Biochemist: The target is a lytic transglycosylase from Eikenella, or possibly one domain of it: MKRPLPLLAALFLLTACQKDAAMPTATSSPTPPKTNEEILAAAEEHLAAYRYFDAAAWAYELKQRGVALPPRLQAVLDEERYNPAAPICTGSIYHLQPQQLARVQSLAEHGDRAAAHRLWQYYTFSAPNRDTAEGQAAADYWVKQAGEPE

The starting design is a 69-residue minibinder: SLSWLDLYEIFLKNAGNIKSIEKDEDEEGRVSLYIKFKDGSELTVDQDDPDQRILFEMYLILYKKMKRR

Here is the predicted structure of the unmutated complex.
Amino acid sequence: MKRPLPLLAALFLLTACQKDAAMPTATSSPTPPKTNEEILAAAEEHLAAYRYFDAAAWAYELKQRGVALPPRLQAVLDEERYNPAAPICTGSIYHLQPQQLARVQSLAEHGDRAAAHRLWQYYTFSAPNRDTAEGQAAADYWVKQAGEPE
Amino acid sequence: SLSWLDLYEIFLKNAGNIKSIEKDEDEEGRVSLYIKFKDGSELTVDQDDPDQRILFEMYLILYKKMKRR
């Protein structure tokens, strides 16, 4: 045993969509709090990458701090119906609503590499896509379209 | 809490640079993933570490995808 046993039974009672375990153990490098400017930049970066759930999560934090949201961030916050109490898992993080998927797909088809990379995320991590041959083939296709020229 | 976002940012920063993922299971059945990156850096992610739960799940999905091929 190289590590103290965490609350293993409690962790295994939690599914992938359960709340984060709330207690980081004593690591040597806690992350410093982000400034409002850093949070805004993160939200805009996620939005530019078509990561709507992530953008909504950062936008929600700005709203809780009383920071006015740019209209595009307010729109994505509303569209995602972000709920900080909801369980978080890879399936919810990488999901695309049907309208979002259609928009991202159209952009990727017209050469938008960020959109292509975003589709790779969608097909790789979201259920049921990650477990079907069709989803896996789509992930393989879109990562090639998103890849760097070499 | 924003802790999951911080862990997710680590994953996003490094996801495009993965060279390999190896899975190891100890005597108690606990899984660890060893990620080697193209720049030579390495990361270990443990199933039992509650702070790494989301990160472990993401790398496990990528590991399974790599092994299917």

How does it sit?

Structural biologist: Mainly on two helices. On the first, binder Trp4, Leu5 and Tyr8 cover target Phe53, Asp54, Ala57, Trp58, Ile88, Ile93 and Tyr94. On the second, binder Met58, Ile61 and Leu62 rest against target Thr90, Tyr94 and Phe125, while binder Lys65 pairs with target Asp140. Every structure and outcome here is computed, and none has been checked by experiment.

Biochemist: Each round mutates the parent, the best binder so far. Does p.Leu5Ser/p.Asp48Arg/p.Arg53Leu hurt or help binding?

Structural biologist: It is predicted to hurt, and no reliable pose emerges. In the parent, Leu5 lies against target Ala57 and Trp58, Arg53 forms a salt bridge with target Asp20, and Asp48 has no stable partner. Losing the hydrophobic contact or the charge pair could be responsible.

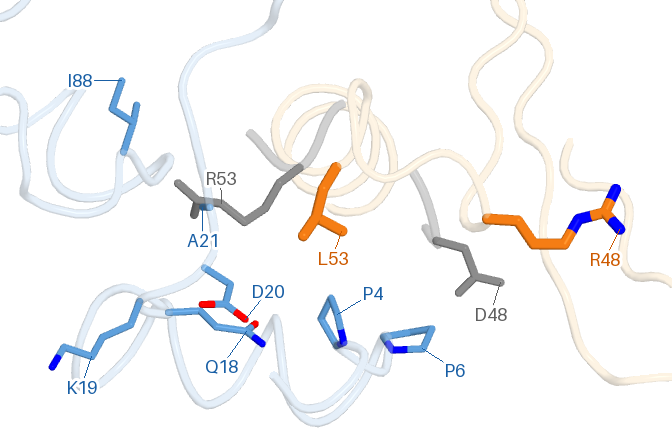
Binder p.Arg53Leu and p.Asp48Arg with target Asp20 and Ile88; in close-ups, old side chains are gray, new ones orange and target residues blue. Here and below, any dashes link polar atoms that lie close in one sampled model; only those that persist from model to model count as bonds in the text.

Biochemist: Would p.Met58Leu/p.Lys65Arg hold the target more firmly?

Structural biologist: Yes, plainly more firmly in the prediction, so it becomes the parent. Both mutations are on the second helix. Leu58 keeps methionine's contacts with target Thr90 and Tyr94 and adds Phe125, while Arg65 retains the bridge to target Asp140. The pose shifts, bringing binder Glu9 against target Trp58. Fuller hydrophobic packing may contribute, though the mutations can't be separated.

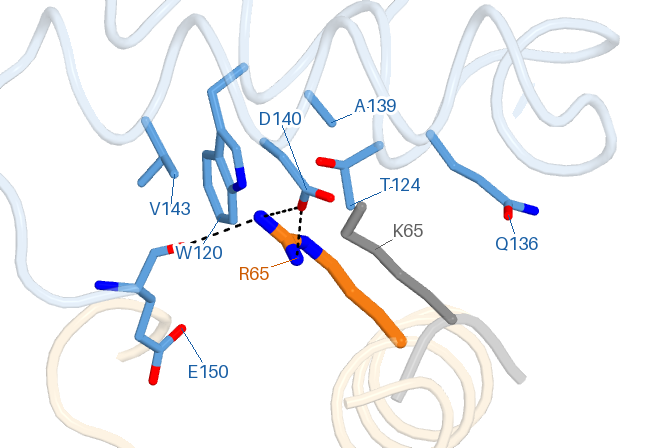
Binder p.Lys65Arg with target Thr124, Gln136 and Asp140.

Biochemist: Is p.Ser3Tyr/p.Ile18Tyr a weaker or stronger partner?

Structural biologist: Apparently neither, as modelled, so the parent stays. Both positions lie in loops. Ser3 grazes target Thr25, and Tyr3 merely brushes Met23 and Pro24 instead. Tyr18 reaches target Glu150, where isoleucine had no partner, but such peripheral contacts seem to add little.

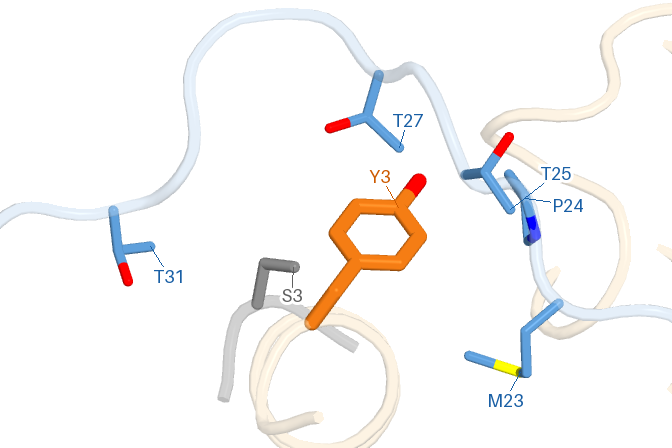
Binder p.Ser3Tyr with target Met23, Pro24 and Thr25.

Biochemist: Is p.Leu5Pro/p.Asp6Glu/p.Tyr8Ser an upgrade or a downgrade?

Structural biologist: A large predicted upgrade, and the new parent. Pro5 still sits on target Ala57 and Trp58, and proline is well tolerated in a helix's first turn. Ser8 gives up tyrosine's packing on target Asp54, Ile93 and Tyr94 and its bond to Tyr94, and hydrogen-bonds to Asp54. Glu6 loses aspartate's bridge to target Lys34, which binder Glu9 takes over. Binder Trp4 also gains a bond to target Asp54. The smaller side chains may let this helix settle into a better position.

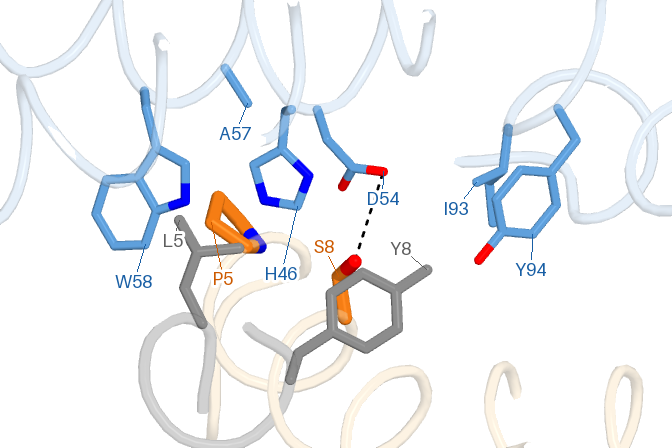
Binder p.Tyr8Ser and p.Leu5Pro with target Asp54, Ala57, Trp58 and Tyr94.

Biochemist: Suppose I'm considering ordering p.Ser8Arg/p.Leu58Pro/p.Arg68Lys. Does it bind better or worse than the parent?

Structural biologist: Far worse, by prediction. Arg8 forms a salt bridge with target Asp54 and reaches Ile93 and Tyr94, but binder Trp4 loses its bond to Asp54. Pro58 keeps target Phe125 and loses Thr90, and a mid-helix proline probably strains the backbone. Lys68 stays on target Gln136 without arginine's bridge to Asp140.

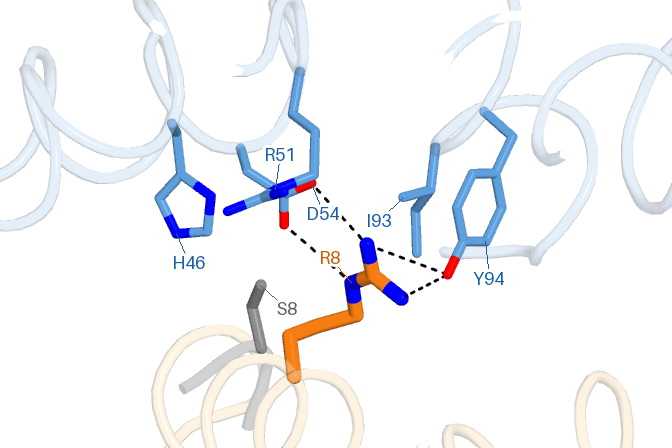
Binder p.Ser8Arg with target Asp54, Ile93 and Tyr94.

Biochemist: Is binding preserved in p.Leu12Glu/p.Lys36Thr/p.Leu58Tyr?

Structural biologist: No, predicted binding is reduced. Glu12 adds a salt bridge to leucine's contact with target Arg51, Tyr58 adds target Tyr94, and position 36 touches nothing either way. Yet binder Phe11 leaves target Phe125, and binder Arg65 loses a bond to target Thr124. The larger ring may push its neighbours out of place.

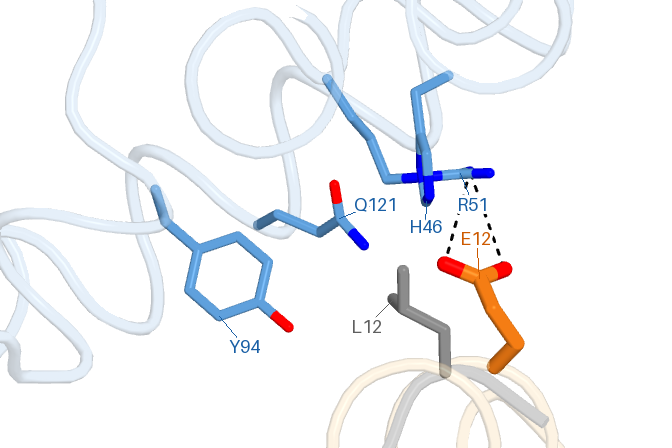
Binder p.Leu12Glu with target Arg51 and Tyr94.

Biochemist: Does p.Arg53Ile/p.Leu62Phe/p.Tyr63Arg help or hurt?

Structural biologist: It hurts badly in the model. Arg53 hydrogen-bonds to the backbone of target Ile88, which isoleucine's side chain cannot do; it touches target Gln18 instead. Phe62 meets target Trp120 and Phe125 as leucine did, and position 63 stays off the interface. Binder Arg65 again loses its bond to target Thr124. The missing bonds or crowding at 62 could explain the drop.

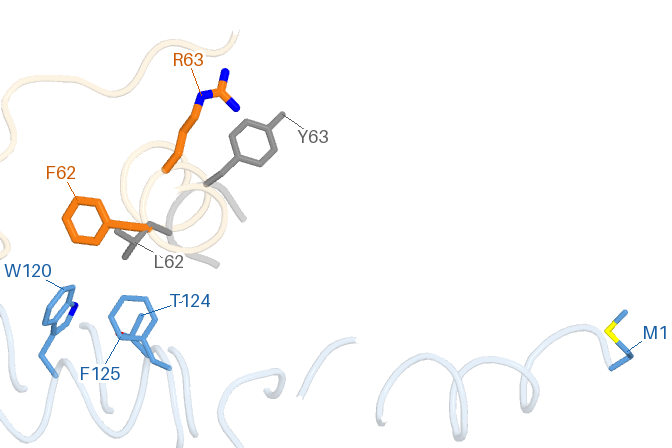
Binder p.Leu62Phe and p.Tyr63Arg with target Trp120, Thr124 and Phe125.

Biochemist: Would p.Pro5Leu/p.Leu58Lys/p.Arg65Lys give a firmer hold?

Structural biologist: No, a much looser one is predicted, without a trustworthy pose. In the parent, Pro5 rests on target Ala57 and Trp58, and Arg65 bonds to target Thr124 and the backbones of Tyr123 and Arg130, a network lysine would struggle to match. Lys58 would also bring a charge to where leucine covers target Thr90 and Phe125.

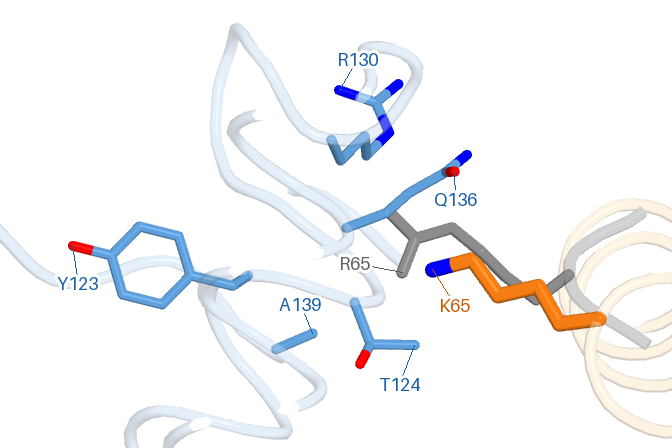
Binder p.Arg65Lys with target Tyr123, Thr124 and Arg130.

Biochemist: Does p.Trp4Ile/p.Pro5Phe/p.Ser41Asn make a stronger or weaker partner?

Structural biologist: Weaker, it appears from the prediction. Ile4 keeps target Ile88 and finds Met23, but loses Phe53, Ile93 and the bond to Asp54, having neither tryptophan's broad ring nor its NH. Phe5 adds target Tyr82 to proline's contacts, and position 41 makes none. The shifted binder also loses its bridges from Glu9 to target Lys34 and from Arg68 to target Asp140.

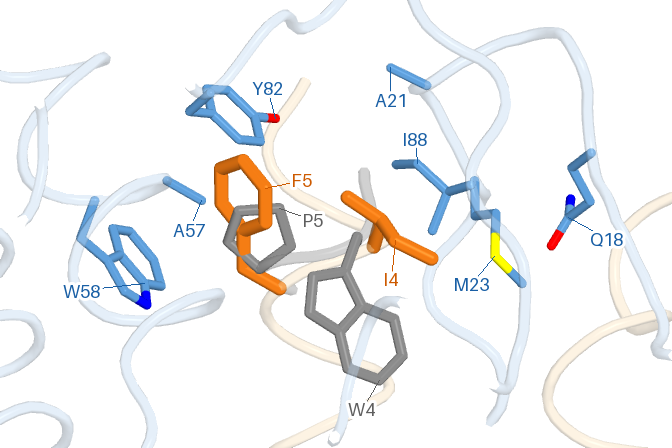
Binder p.Trp4Ile and p.Pro5Phe with target Ala57, Trp58, Tyr82 and Ile88.

Biochemist: Upgrade or downgrade for p.Leu2Ile/p.Leu55Ala/p.Glu57Asp?

Structural biologist: A large computed downgrade, which the contacts don't explain. Asp57 bonds to and rests against target Thr90 just as glutamate did, Ile2 only skims target Pro24 and Pro30, and position 55 has no partner. Alanine and aspartate might weaken the binder's second helix, but that is conjecture.

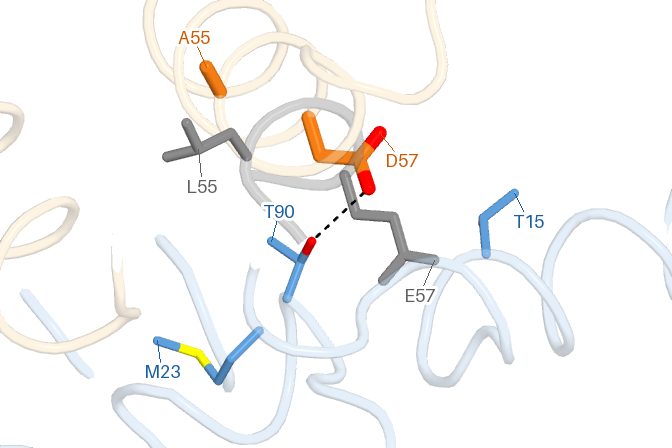
Binder p.Glu57Asp and p.Leu55Ala with target Thr90 and Met23.

Biochemist: If I ordered p.Leu62Met/p.Arg68Ala, should I expect better or worse binding?

Structural biologist: Expect much worse. Met62 retains leucine's contacts with target Trp120 and Phe125, whereas Ala68 reaches neither Gln136 nor Asp140 on the target. The lost salt bridge is a plausible cause, though flexible methionine may also fit less snugly.

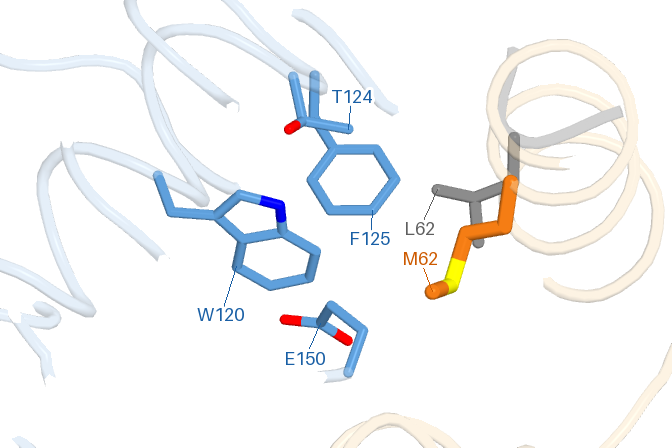
Binder p.Leu62Met with target Trp120, Thr124 and Phe125.

Biochemist: Does p.Glu9Asp/p.Ile10Phe/p.Lys23Leu preserve binding?

Structural biologist: No, it is predicted to fall. Asp9 hydrogen-bonds to target His46 in place of glutamate's bridge to Lys34, perhaps because it is one carbon shorter. Positions 10 and 23 have no steady partner before or after, although indirect effects are possible.

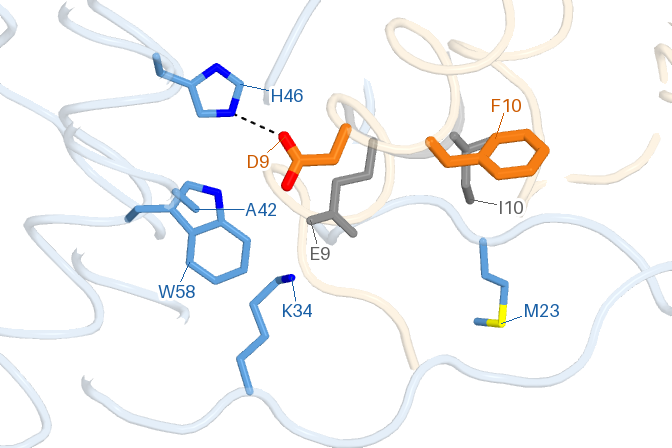
Binder p.Glu9Asp and p.Ile10Phe with target Lys34, His46 and Trp58.

Biochemist: Is p.Pro5Leu/p.Lys23Leu/p.Arg65Lys a help or a hindrance?

Structural biologist: A hindrance, as computed. Leu5 keeps target Trp58 but trades Ala57 for Asp54, while binder Trp4 loses its bond to target Asp54 and binder Glu9 its bridge to target Lys34. Lys65 pairs with target Asp140 but lacks arginine's hydrogen-bond network. Position 23 remains out of contact. Both helices seem less well anchored.

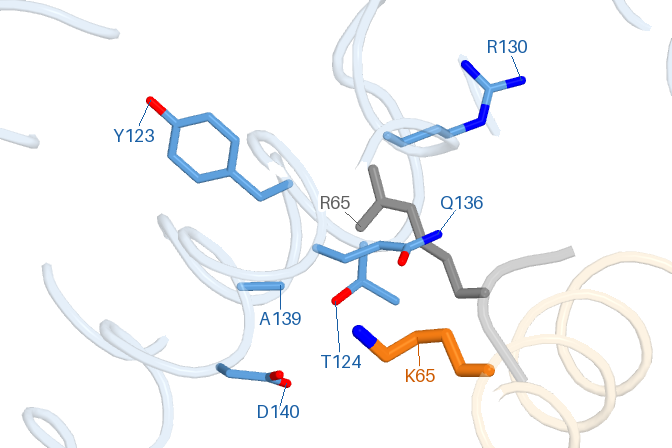
Binder p.Arg65Lys with target Thr124, Arg130 and Asp140.

Biochemist: Would the binder grip more firmly with p.Glu9Lys/p.Tyr34Trp/p.Arg65Gln?

Structural biologist: No, far less firmly in the prediction, and no dependable pose is found. Lys9 puts a positive charge where glutamate pairs with target Lys34, and Gln65 removes one beside target Asp140. Binder Tyr34 has no steady target contact in the parent, so the charge changes are the likelier causes.

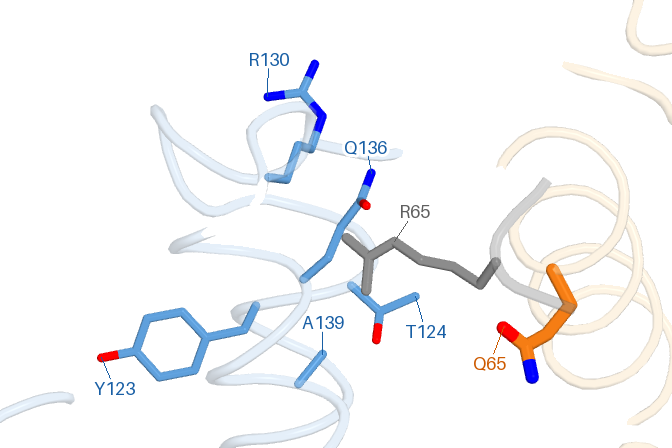
Binder p.Arg65Gln with target Tyr123, Thr124 and Arg130.

Biochemist: Is p.Val31Ile/p.Leu60Phe/p.Lys67Glu the weaker or the stronger partner?

Structural biologist: Stronger, the model suggests, and it becomes the parent. None of these positions steadily touches the target, before or after. The pose shifts so that binder Ile61 meets target Arg130, and binder Arg65 exchanges its contacts with target Tyr123 and Thr124 for a bridge to Asp140. The gain is presumably indirect, perhaps through the binder's own packing.

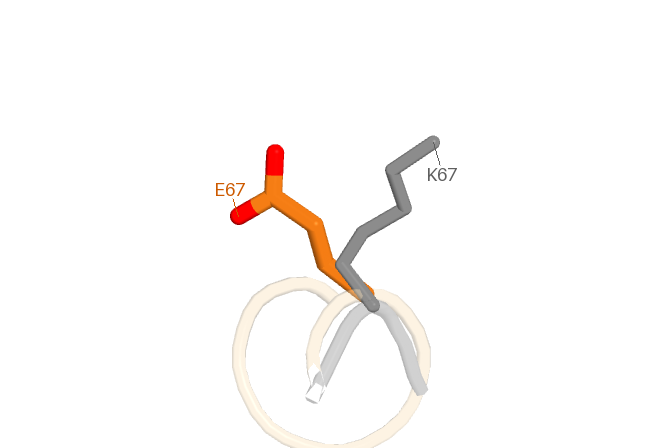
Binder p.Lys67Glu, with the old binder laid onto the new pose and no target residue near enough to draw.

Biochemist: Would p.Leu2Met/p.Ser8Glu/p.Arg65Lys count as an upgrade or a downgrade?

Structural biologist: A steep predicted downgrade. Glu8 places a negative charge close to target Asp54, probably turning serine's hydrogen bond into repulsion. Lys65 rests on target Thr124 without the bridge to Asp140, and position 2 stays out of contact.

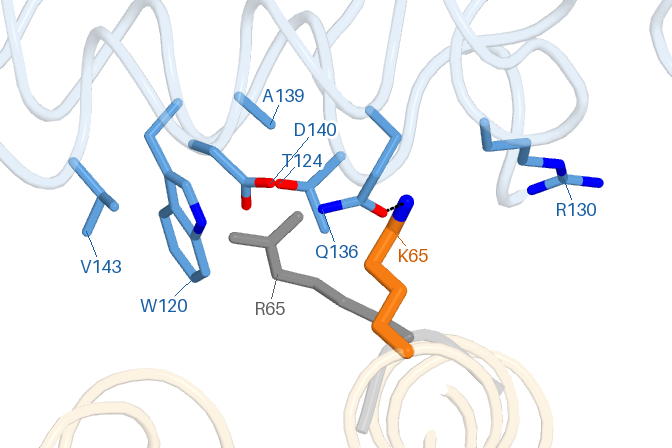
Binder p.Arg65Lys with target Thr124, Gln136 and Asp140.

Biochemist: Before I order p.Leu2Glu/p.Pro5Leu, does it bind better or worse than the parent?

Structural biologist: Predicted binding is far worse. Glu2 gains a contact with target Trp58, and Leu5 adds target Asp54 to proline's contacts. But binder Trp4 and Ser8 both lose their bonds to Asp54, and binder Glu9 loses target Lys34. This resembles the earlier p.Pro5Leu pose, suggesting that leucine displaces the helix, though it never appears as a lone mutation.

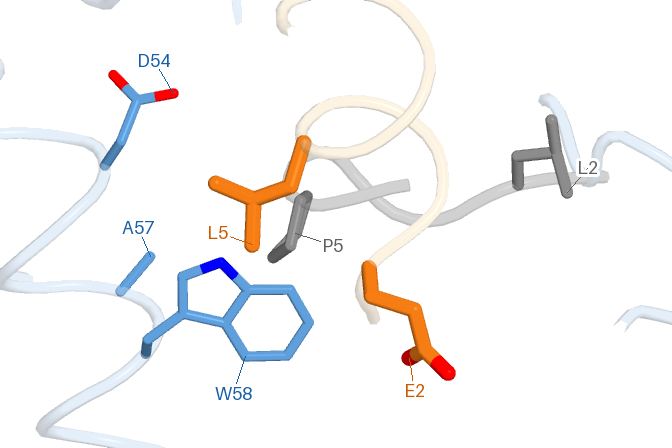
Binder p.Pro5Leu and p.Leu2Glu with target Asp54, Ala57 and Trp58.

Biochemist: Which design is best overall?

Structural biologist: The one carrying p.Leu5Pro/p.Asp6Glu/p.Tyr8Ser/p.Val31Ile/p.Met58Leu/p.Leu60Phe/p.Lys65Arg/p.Lys67Glu. It is predicted to bind far better than the start, with a confidently modelled interface.

Its sequence is: SLSWPELSEIFLKNAGNIKSIEKDEDEEGRISLYIKFKDGSELTVDQDDPDQRILFELYFILYKRMERR

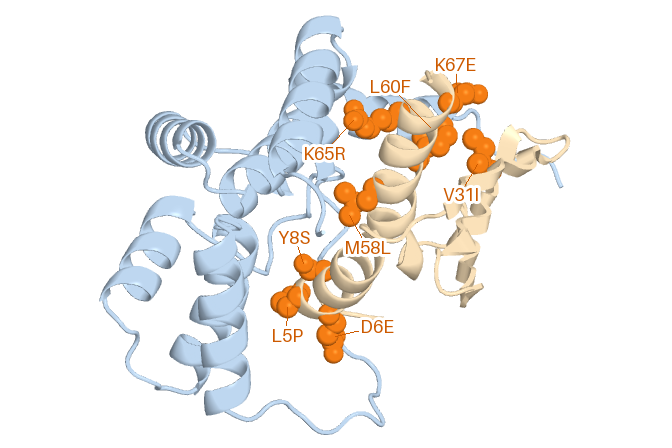
The whole final complex, target pale blue and binder pale orange, with side chains that differ from the start as orange spheres.

Biochemist: So what does this target want from a binder?

Structural biologist: On the first helix, the predictions favor Trp4 spanning target Phe53, Ile88 and Ile93, compact Pro5 against target Ala57 and Trp58, and small, polar Ser8 joining Trp4 in bonding to target Asp54. Glu9 supplies a long acidic side chain for target Lys34.

On the second, they favor Arg53 bonding to the backbone of target Ile88, Glu57 at target Thr90, and medium-sized aliphatic side chains at 58, 61 and 62 around target Phe125, aided by binder Phe11. Arginines at 65, 68 and 69 serve the area around target Gln136 and Asp140.

They disfavor bulk at 5, long charged side chains at 8, a shortened or reversed charge at 9, proline, lysine or tyrosine at 58, and replacing Arg65 or Arg68. Because the mutations come in groups, these preferences are inferences. Extra contacts repeatedly fail to pay when the shifted pose gives up existing hydrogen bonds and salt bridges.